The target was the InsJ-like helix-turn-helix domain-containing protein of insertion element IS150, from Campylobacterales.

Target sequence: MGKIKRLEIDETTSVVIREIIKEDHRYRVRKRANAILYKSQEYSVKEIANLLEVRADTVYEWICKYELEGVESFYDKQGRGRKSILKDSDADRIREQVINSPSVPVANAKVREKLKIFVHDNTLKNYLKKTQIELHKSKESTT

Starting nanobody, numbered sequentially along the chain: EVQLVESGGGLVQAGGSLRLSCVASGIIYEDHILAWYRQPPGNERDWVATIYSNIKVYADSVKGRFTVSRDNAKNTLYLQMNSLEPEDTATYYCWDRDNRIWGQGTLVTVSS

Co-folded model of the target and the binder:
């Protein structure tokens, strides 16, 4: 097993997550919140998967979505009325990973690998346009 | 840029009440995690209350006495403090976790 890093969660977020675990009537919401809390307590993905009786790749997906969307990731998209997996606050992290990429598909592969963000190429393309992240600025081909 | 300004602090007798306000200079969205902290004289900053959407969570030491709320139309976070005790004496700060911005604080002194 490779090196496992704990998820950093500040106190104000931790108290919200604990309240969701305690009070939300939807079992799936409580389960996703529990996975995040366990990860912040240095449990491995395998341990979390066993504790919550889900597959490890499900836990990995929940952690990646949480890192992208925060507490909103516990809720289904329809219930939120919002859809953005890529937030404006992610711009610096995404720029760092894609600055040398020759195309959107190559940039998106790095975003998946390095940031564990899983979006369609068009989603990333629109995000780069919105946040004015230029691929050609680092002498790569434009998208 | 968002700035936070607390007000409403002052000197109050034990058993009294105060309402603190924290006015933001910009938009505070419903999905922001907002909190009140306090720093007693000579001590570290302690968490008091958090609000996220309709979720309100309190430290055990203030539960039942303090109420956090917000008015999104006014970009204002409130802390209603009832049944104040001398141990509540502190500088109170508001915190916007999503913008990572603290206010400058407002002093509350509770005398016995």
């Amino acid at each position: 097993m490779g090196k496992i890093k704990r998820l950093e969660i500040d106190e104000t977020t931790s108290v919200v997550i604990r309240e969701i675990i305690k009070e939300d009537h939807r079992y799936r919401v409580r389960k996703r919140a529990n996975a995040i809390l366990y990860k912040s307590q240095e449990y491995s993905v395998k341990e979390i998967a066993n504790l919550l009786e889900v597959r490890a790749d499900t836990v990995y997906e929940w952690i990646c979505k949480y890192e992208l969307e925060g507490v909103e990731s516990f809720y289904d998209k329809q219930g939120r009325g919002r859809k953005s997996i890529l937030k404006d606050s992610d711009a610096d992290r995404i720029r760092e990973q894609v600055i040398n990429s020759p195309s959107v598909p190559v940039a998106n592969a790095k975003v998946r690998e390095k940031l564990k963000i899983f979006v369609h190429d068009n989603t990333l393309k629109n995000y780069l346009k919105k946040t004015q992240i230029e691929l050609h600025k680092s002498k790569e081909s434009t998208t | 840029e968002v700035q936070l300004v607390e007000s409403g602090g002052g000197l109050v007798q034990a058993g009294g009440s105060l309402r603190l306000s924290c006015v933001a200079s910009g938009i505070i969205y419903e999905d922001h995690i907002l909190a009140w902290y306090r720093q007693p004289p000579g001590n570290e900053r302690d968490w008091v209350a958090t609000i996220y959407s309709n979720i309100k969570v309190y430290a055990d030491s203030v539960k039942g006495r303090f109420t956090v709320s917000r008015d999104n139309a006014k970009n204002t976070l409130y802390l209603q403090m009832n049944s104040l005790e001398p141990e509540d004496t502190a500088t109170y700060y508001c915190w916007d976790r999503d913008n990572r911005i603290w206010g400058q604080g407002t002093l509350v002194t509770v005398s016995s």

All structures and outcomes here came from a structure prediction model, and real binding may differ.

Round 1 made two substitutions in the binder, T to V at position 50 and R to G at position 97. T50, in CDR2, had rested against the target's V15. R97, in CDR3, had lain against the target's D10, forming a salt bridge with it and a hydrogen bond to T13. Predicted affinity fell, and the starting design remained the parent sequence. The model could not place the variant reliably. Glycine has no side chain to replace the arginine's bonds, which may explain the loss, but the valine could also have contributed.

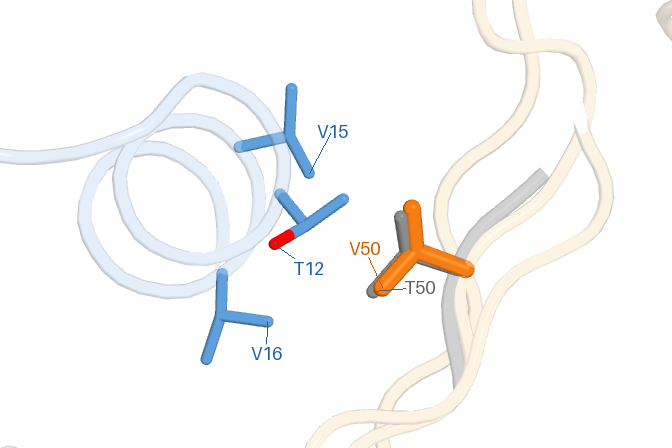
T to V at position 50, laid onto the parent's pose near target T12, V15 and V16, with the old side chain gray, the new one orange and target residues blue. In every panel, a dashed line is a polar contact in that particular model; the text follows the consensus of the predictions, so the two can differ.

Round 2 changed N to R at position 99, a CDR3 residue with no consistent contact with the target. The variant was a better predicted binder and became the parent sequence. R99 found no lasting partner either, although the binder's I27 now touched the target's F118. The contacts at position 99 did not explain the gain.

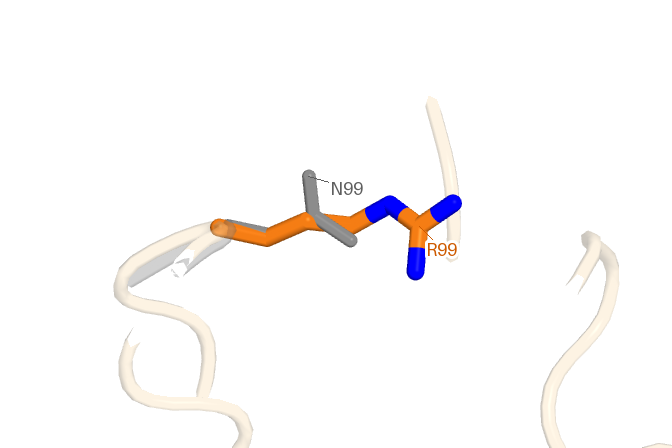
N to R at position 99, with the old binder laid onto the new pose and no target residue close enough to draw.

In round 3, the substitution was S to K at position 53 in CDR2, where the serine had been hydrogen-bonded to the target's R82. This was expected to help, and it was carried forward along with R99. K53 formed a salt bridge with the target's E72. Meanwhile, the binder's I27, Y29 and E30 lost their respective contacts with the target's F118, V119 and I85, so those were apparently dispensable. A long, positive side chain probably suited this spot because the binder's own D31 sat close to E72, and lysine could offset the repulsion between the two acids.

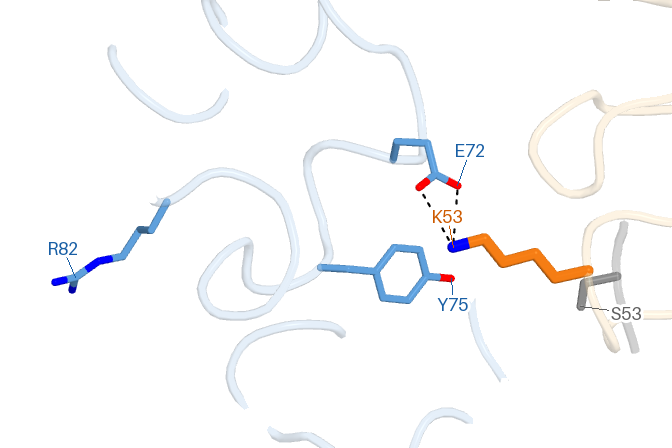
S to K at position 53, with target E72, Y75 and R82.

Round 4 tried Y to L at position 52. This CDR2 tyrosine had packed against the target's V16, V71 and Y75 while hydrogen-bonding to E72. Predicted affinity fell sharply, so the parent sequence was kept. Leucine still reached V16 and V71, but neither Y75 nor E72. The binder's D31 left E72 and bonded to the backbone of the target's S89, and the binder's Y37 gained packing against the target's E11. Hydrophobic contact with the valines seemed insufficient without the tyrosine's broad ring and polar tip.

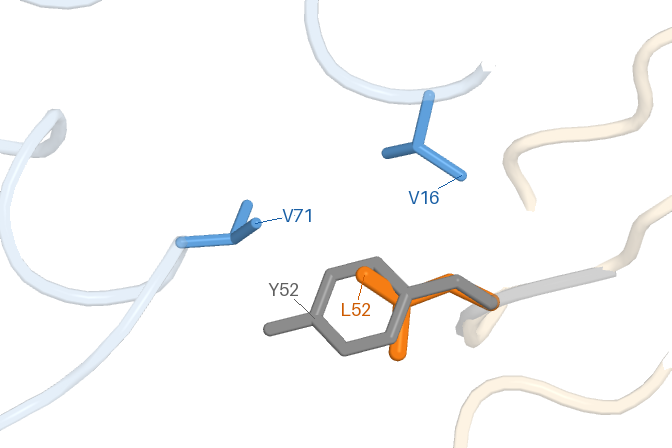
Y to L at position 52, with the old binder laid onto the new pose beside target V16 and V71.

Round 5 combined A to P at position 35 with R to L at position 97. A35, in CDR1, had touched the target's T12, and R97 had engaged D10 and T13. The pair was expected to hurt badly and was dropped. P35 still met T12, and L97 lay against D10 without the salt bridge or the bond to T13. The binder's Y52 gained a hydrogen bond to the backbone of the target's E72, but its I33 came away from T12 and V16, and its Y37 lost a hydrogen bond to E11. Either the missing charge or a backbone strained by proline could have been responsible.

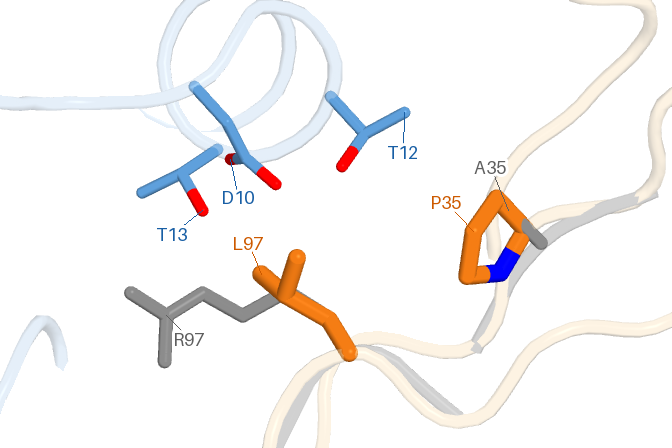
R to L at position 97 and A to P at position 35, with the old binder laid onto the new pose near target D10, T12 and T13.

Round 6 substituted Y to R at position 52, replacing the ring that touched the target's V16, V71 and Y75 and bonded to E72. The result was a poorer predicted binder and was not kept. R52 packed against both valines and made a salt bridge with E72, but the Y75 contact disappeared, as did the packing of the binder's D31 against E72. Arginine cost less than leucine had, perhaps because it retained a polar link to E72. Even so, a flexible chain seemed an incomplete replacement for the aromatic ring.

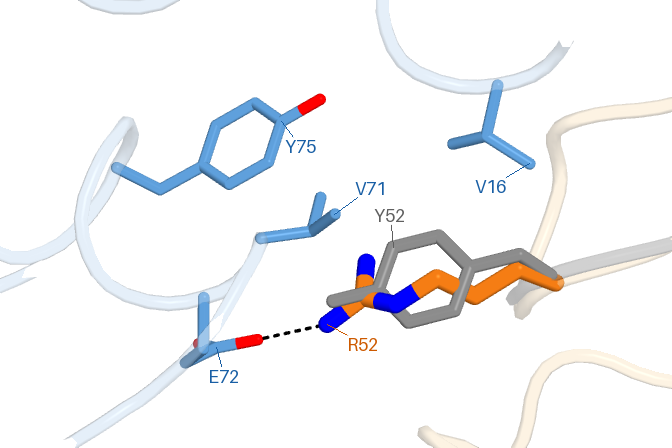
Y to R at position 52, with the old binder laid onto the new pose among target V16, V71, E72 and Y75.

Round 7 paired Y to H at position 52 with R to W at position 97. The tyrosine had spanned the target's V16, V71, E72 and Y75, and the arginine had held D10 and T13. A large fall in predicted affinity followed, leaving the parent sequence in place. No trustworthy pose emerged. Histidine is shorter and more polar than tyrosine, and tryptophan cannot form a salt bridge, so both sites may have suffered.

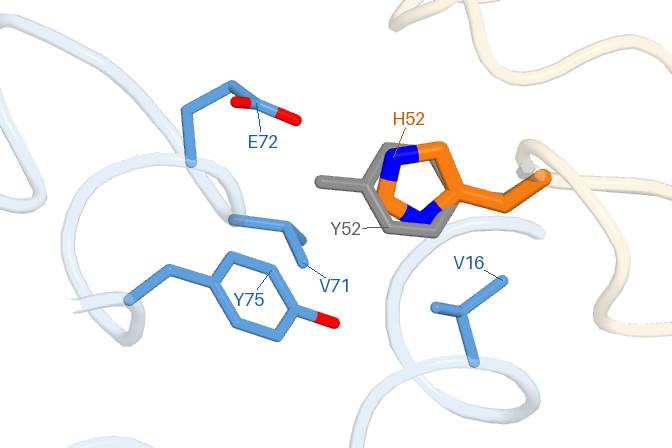
Y to H at position 52, laid onto the parent's pose near target V16, V71, E72 and Y75.

In round 8, the substitutions were K to R at position 53 and I to E at position 55, both in CDR2. K53 had been paired with the target's E72, and I55 had leaned on the target's E19 and I20. This variant was a much poorer predicted binder and was discarded. Its position on the target was uncertain. Arginine preserved a positive charge, whereas glutamate replaced a hydrophobic side chain and would have brought a negative charge next to E19. That made position 55 the likelier cause, though this round could not separate the two.

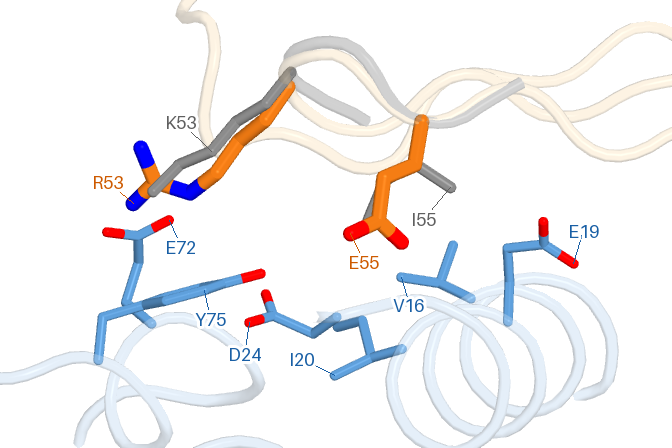
I to E at position 55 and K to R at position 53, laid onto the parent's pose with target residues including E19, I20 and E72.

Round 9 changed T to Q at position 50, where the threonine had sat against the target's V15. The substitution was expected to hurt considerably, and the parent sequence stood. The model gave no dependable arrangement of the two proteins. A plausible reading was that the space beside V15 fitted a compact residue and could not accommodate a longer, polar one.

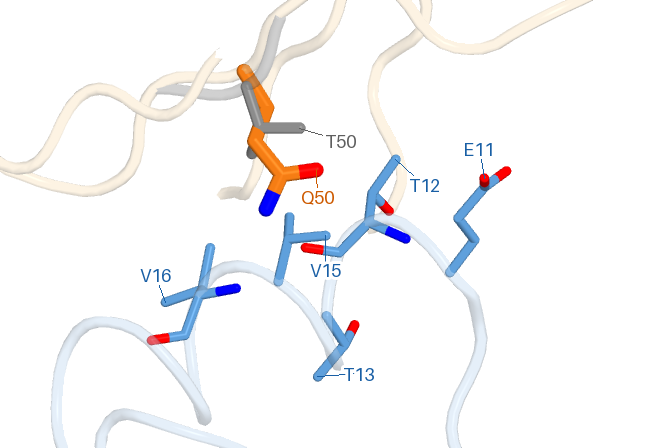
T to Q at position 50, laid onto the parent's pose near target E11, T12, T13, V15 and V16.

Round 10 tested W to N at position 95, a CDR3 residue that only grazed the target's T12 in the parent sequence. Predicted affinity fell, and the tryptophan was retained. N95 made no regular contact with the target, the binder shifted, and its Y37 lost the hydrogen bond to the target's E11. The bulky ring may have supported neighboring binder residues, giving it a larger role than its light contact suggested.

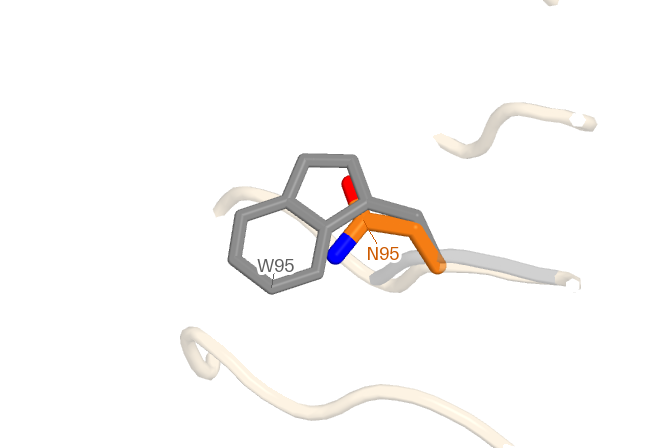
W to N at position 95, with the old binder laid onto the new pose and no target residue near enough to show.

Round 11 brought together K to P at position 53 and I to V at position 55. The lysine had supplied a salt bridge to the target's E72, and the isoleucine had covered E19 and I20. Together they gave a far poorer predicted binder, which was set aside. The complex could not be modelled with confidence. Proline removed the charge and may have distorted CDR2, while valine offered less hydrophobic surface; their shares of the loss were unknown.

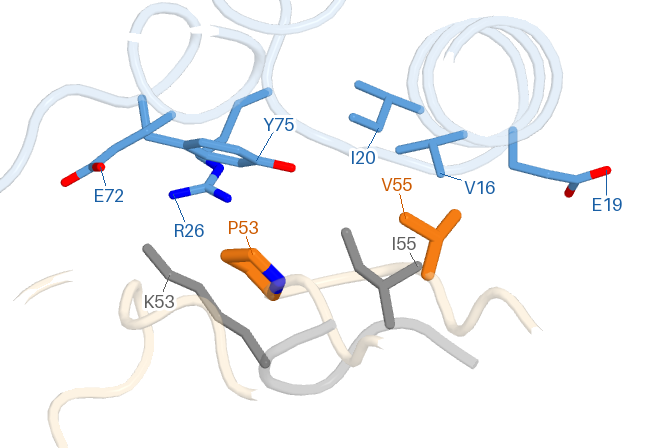
I to V at position 55 and K to P at position 53, with target residues including E19, I20 and E72.

Round 12 made R to G at position 97 on its own, removing the side chain that bonded to the target's D10 and T13. This was expected to hurt and was not carried forward. G97 had no stable contact with the target, and the binder settled into a different position. The arginine therefore appeared to help anchor the pose, consistent with the losses in every paired trial that had removed it.

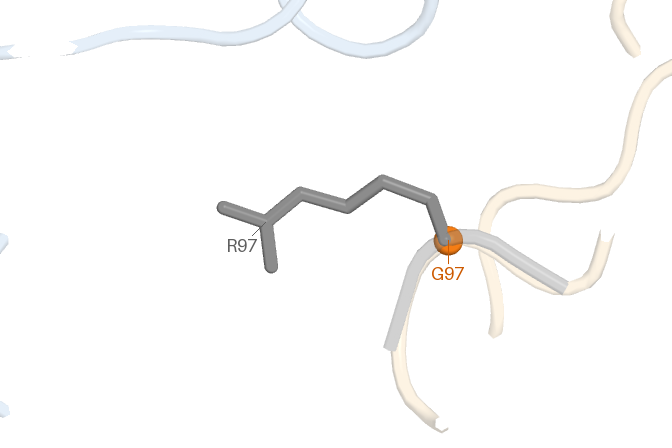
R to G at position 97, with the old binder laid onto the new pose and no target residue within drawing range.

In round 13, I to N at position 55 replaced the side chain lying on the target's E19 and I20. Predicted affinity fell steeply, and the parent sequence was unchanged. There was no reliable pose to inspect. Asparagine is polar but uncharged, so repulsion from E19 could not account for this result. More likely, the site needed hydrophobic packing against I20 and the carbon chain of E19.

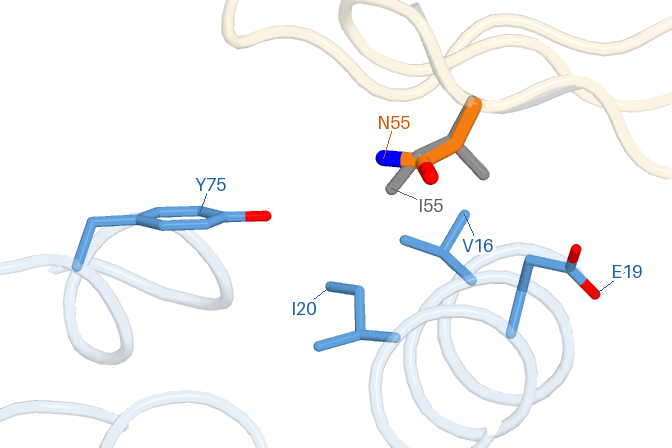
I to N at position 55, laid onto the parent's pose near target V16, E19, I20 and Y75.

Round 14 tried Y to I at position 52, the residue that had contacted the target's V16, V71, E72 and Y75. The variant was a much poorer predicted binder, so tyrosine stayed. The model did not settle on a convincing complex. Like leucine, isoleucine lacks both a flat ring and a group that can hydrogen-bond to E72, which probably explained why both fared so poorly.

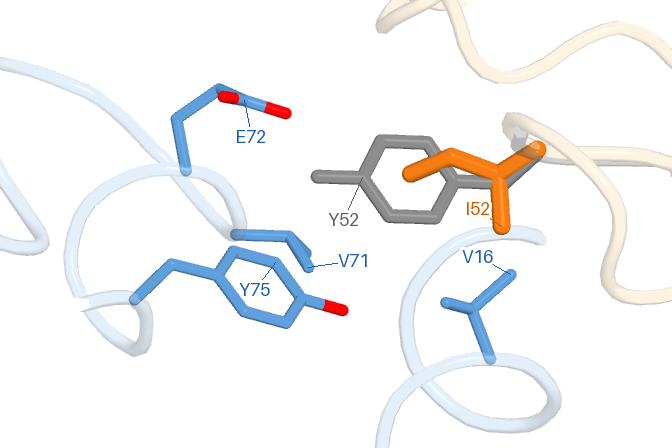
Y to I at position 52, laid onto the parent's pose beside target V16, V71, E72 and Y75.

Round 15 joined Y to I at position 52 with I to R at position 55. Y52 had engaged the target's V16, V71, E72 and Y75, and I55 had engaged E19 and I20. The combination was expected to hurt greatly and was dropped. The binder's placement was again unresolved. Arginine might in principle have paired with E19, but it brought no evident rescue. Since isoleucine at position 52 had caused a large loss alone, little could be learned about the arginine.

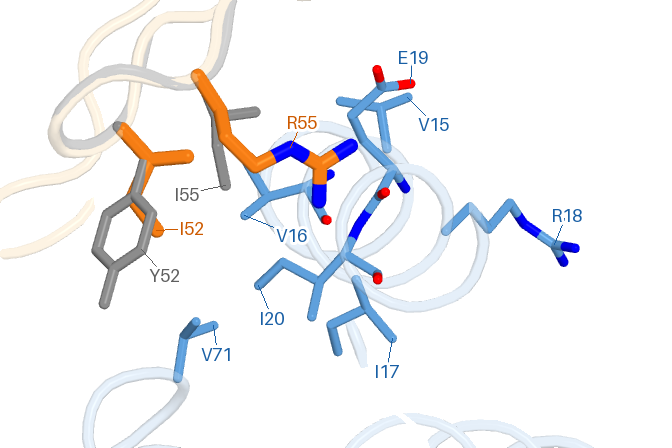
I to R at position 55 and Y to I at position 52, laid onto the parent's pose with target residues including V16, E19, I20 and V71.

Round 16 substituted T to E at position 50, next to the target's V15. Predicted affinity fell a long way, and the threonine was kept. No credible pose was obtained. Glutamate would have placed a charge against a hydrophobic residue, but neutral glutamine had also done badly, so their shared length and polarity were the more likely problem.

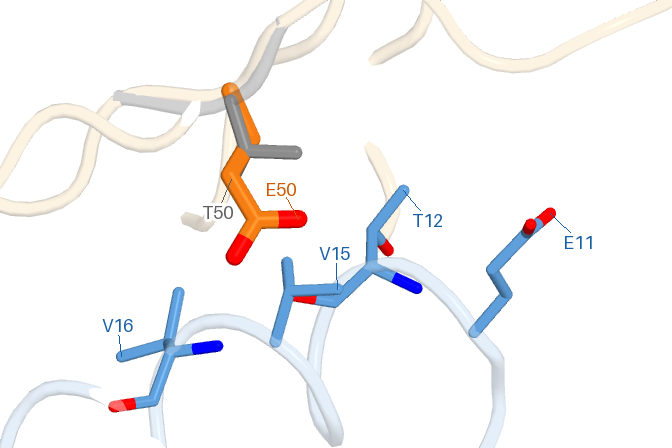
T to E at position 50, laid onto the parent's pose near target E11, T12, V15 and V16.

Round 17 combined K to R at position 53 with R to K at position 100. K53 had formed the salt bridge to the target's E72, while R100, in CDR3, had no persistent target contact. Predicted affinity rose, and both substitutions entered the parent sequence. R53 maintained the salt bridge, and K100 remained without a regular partner. Arginine's broad charged group may have suited E72 better, but the contacts did not show which substitution helped. The result did strengthen the suspicion that glutamate at position 55 had caused the loss in round 8.

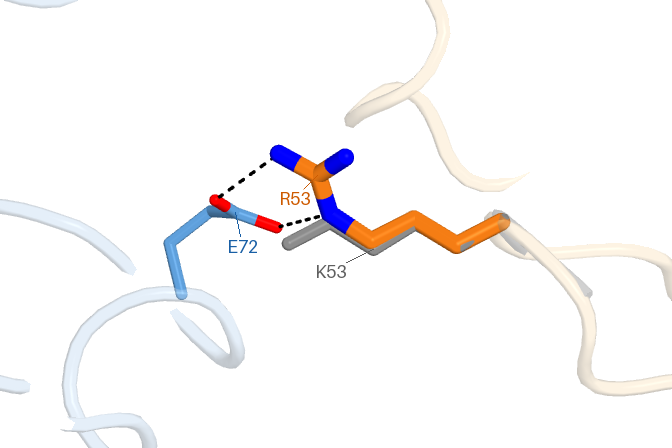
K to R at position 53, with the old binder laid onto the new pose beside target E72.

The round 17 design was the best overall, with a confidently modelled interface and much higher predicted affinity than the starting nanobody. It carried S to R at position 53, N to R at position 99 and R to K at position 100.

Final sequence: EVQLVESGGGLVQAGGSLRLSCVASGIIYEDHILAWYRQPPGNERDWVATIYRNIKVYADSVKGRFTVSRDNAKNTLYLQMNSLEPEDTATYYCWDRDRKIWGQGTLVTVSS

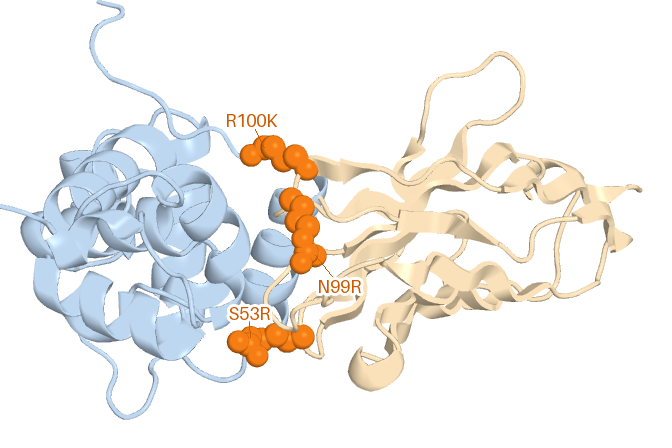
The whole final complex, with the target pale blue, the binder pale orange and the side chains that differ from the start as orange spheres.

The predictions favored a binder that covered the target's helical surface from E11 to I20, together with V71, and offered positive charges to the nearby D10 and E72. In CDR2, that meant a compact threonine at position 50 against V15, a tyrosine at 52 to pack on V16 and V71 while bonding to E72, arginine or lysine at 53 for the E72 salt bridge, and a hydrophobic isoleucine at 55 against E19 and I20. In CDR3, they favored arginine at 97 for D10 and T13, and the bulky tryptophan at 95, perhaps as a support. R99 and K100 belonged to the best design without a clear contact to explain them. The binder's I33, A35, Y37, W47 and V57 completed the packing, though none was tested alone.

The predictions argued against long polar residues at position 50, polar or acidic residues at 55, aliphatic or arginine replacements for Y52, and loss of the arginine at 97. Prolines at 35 and 53 also appeared only in much poorer predicted binders, although each had come with a second substitution.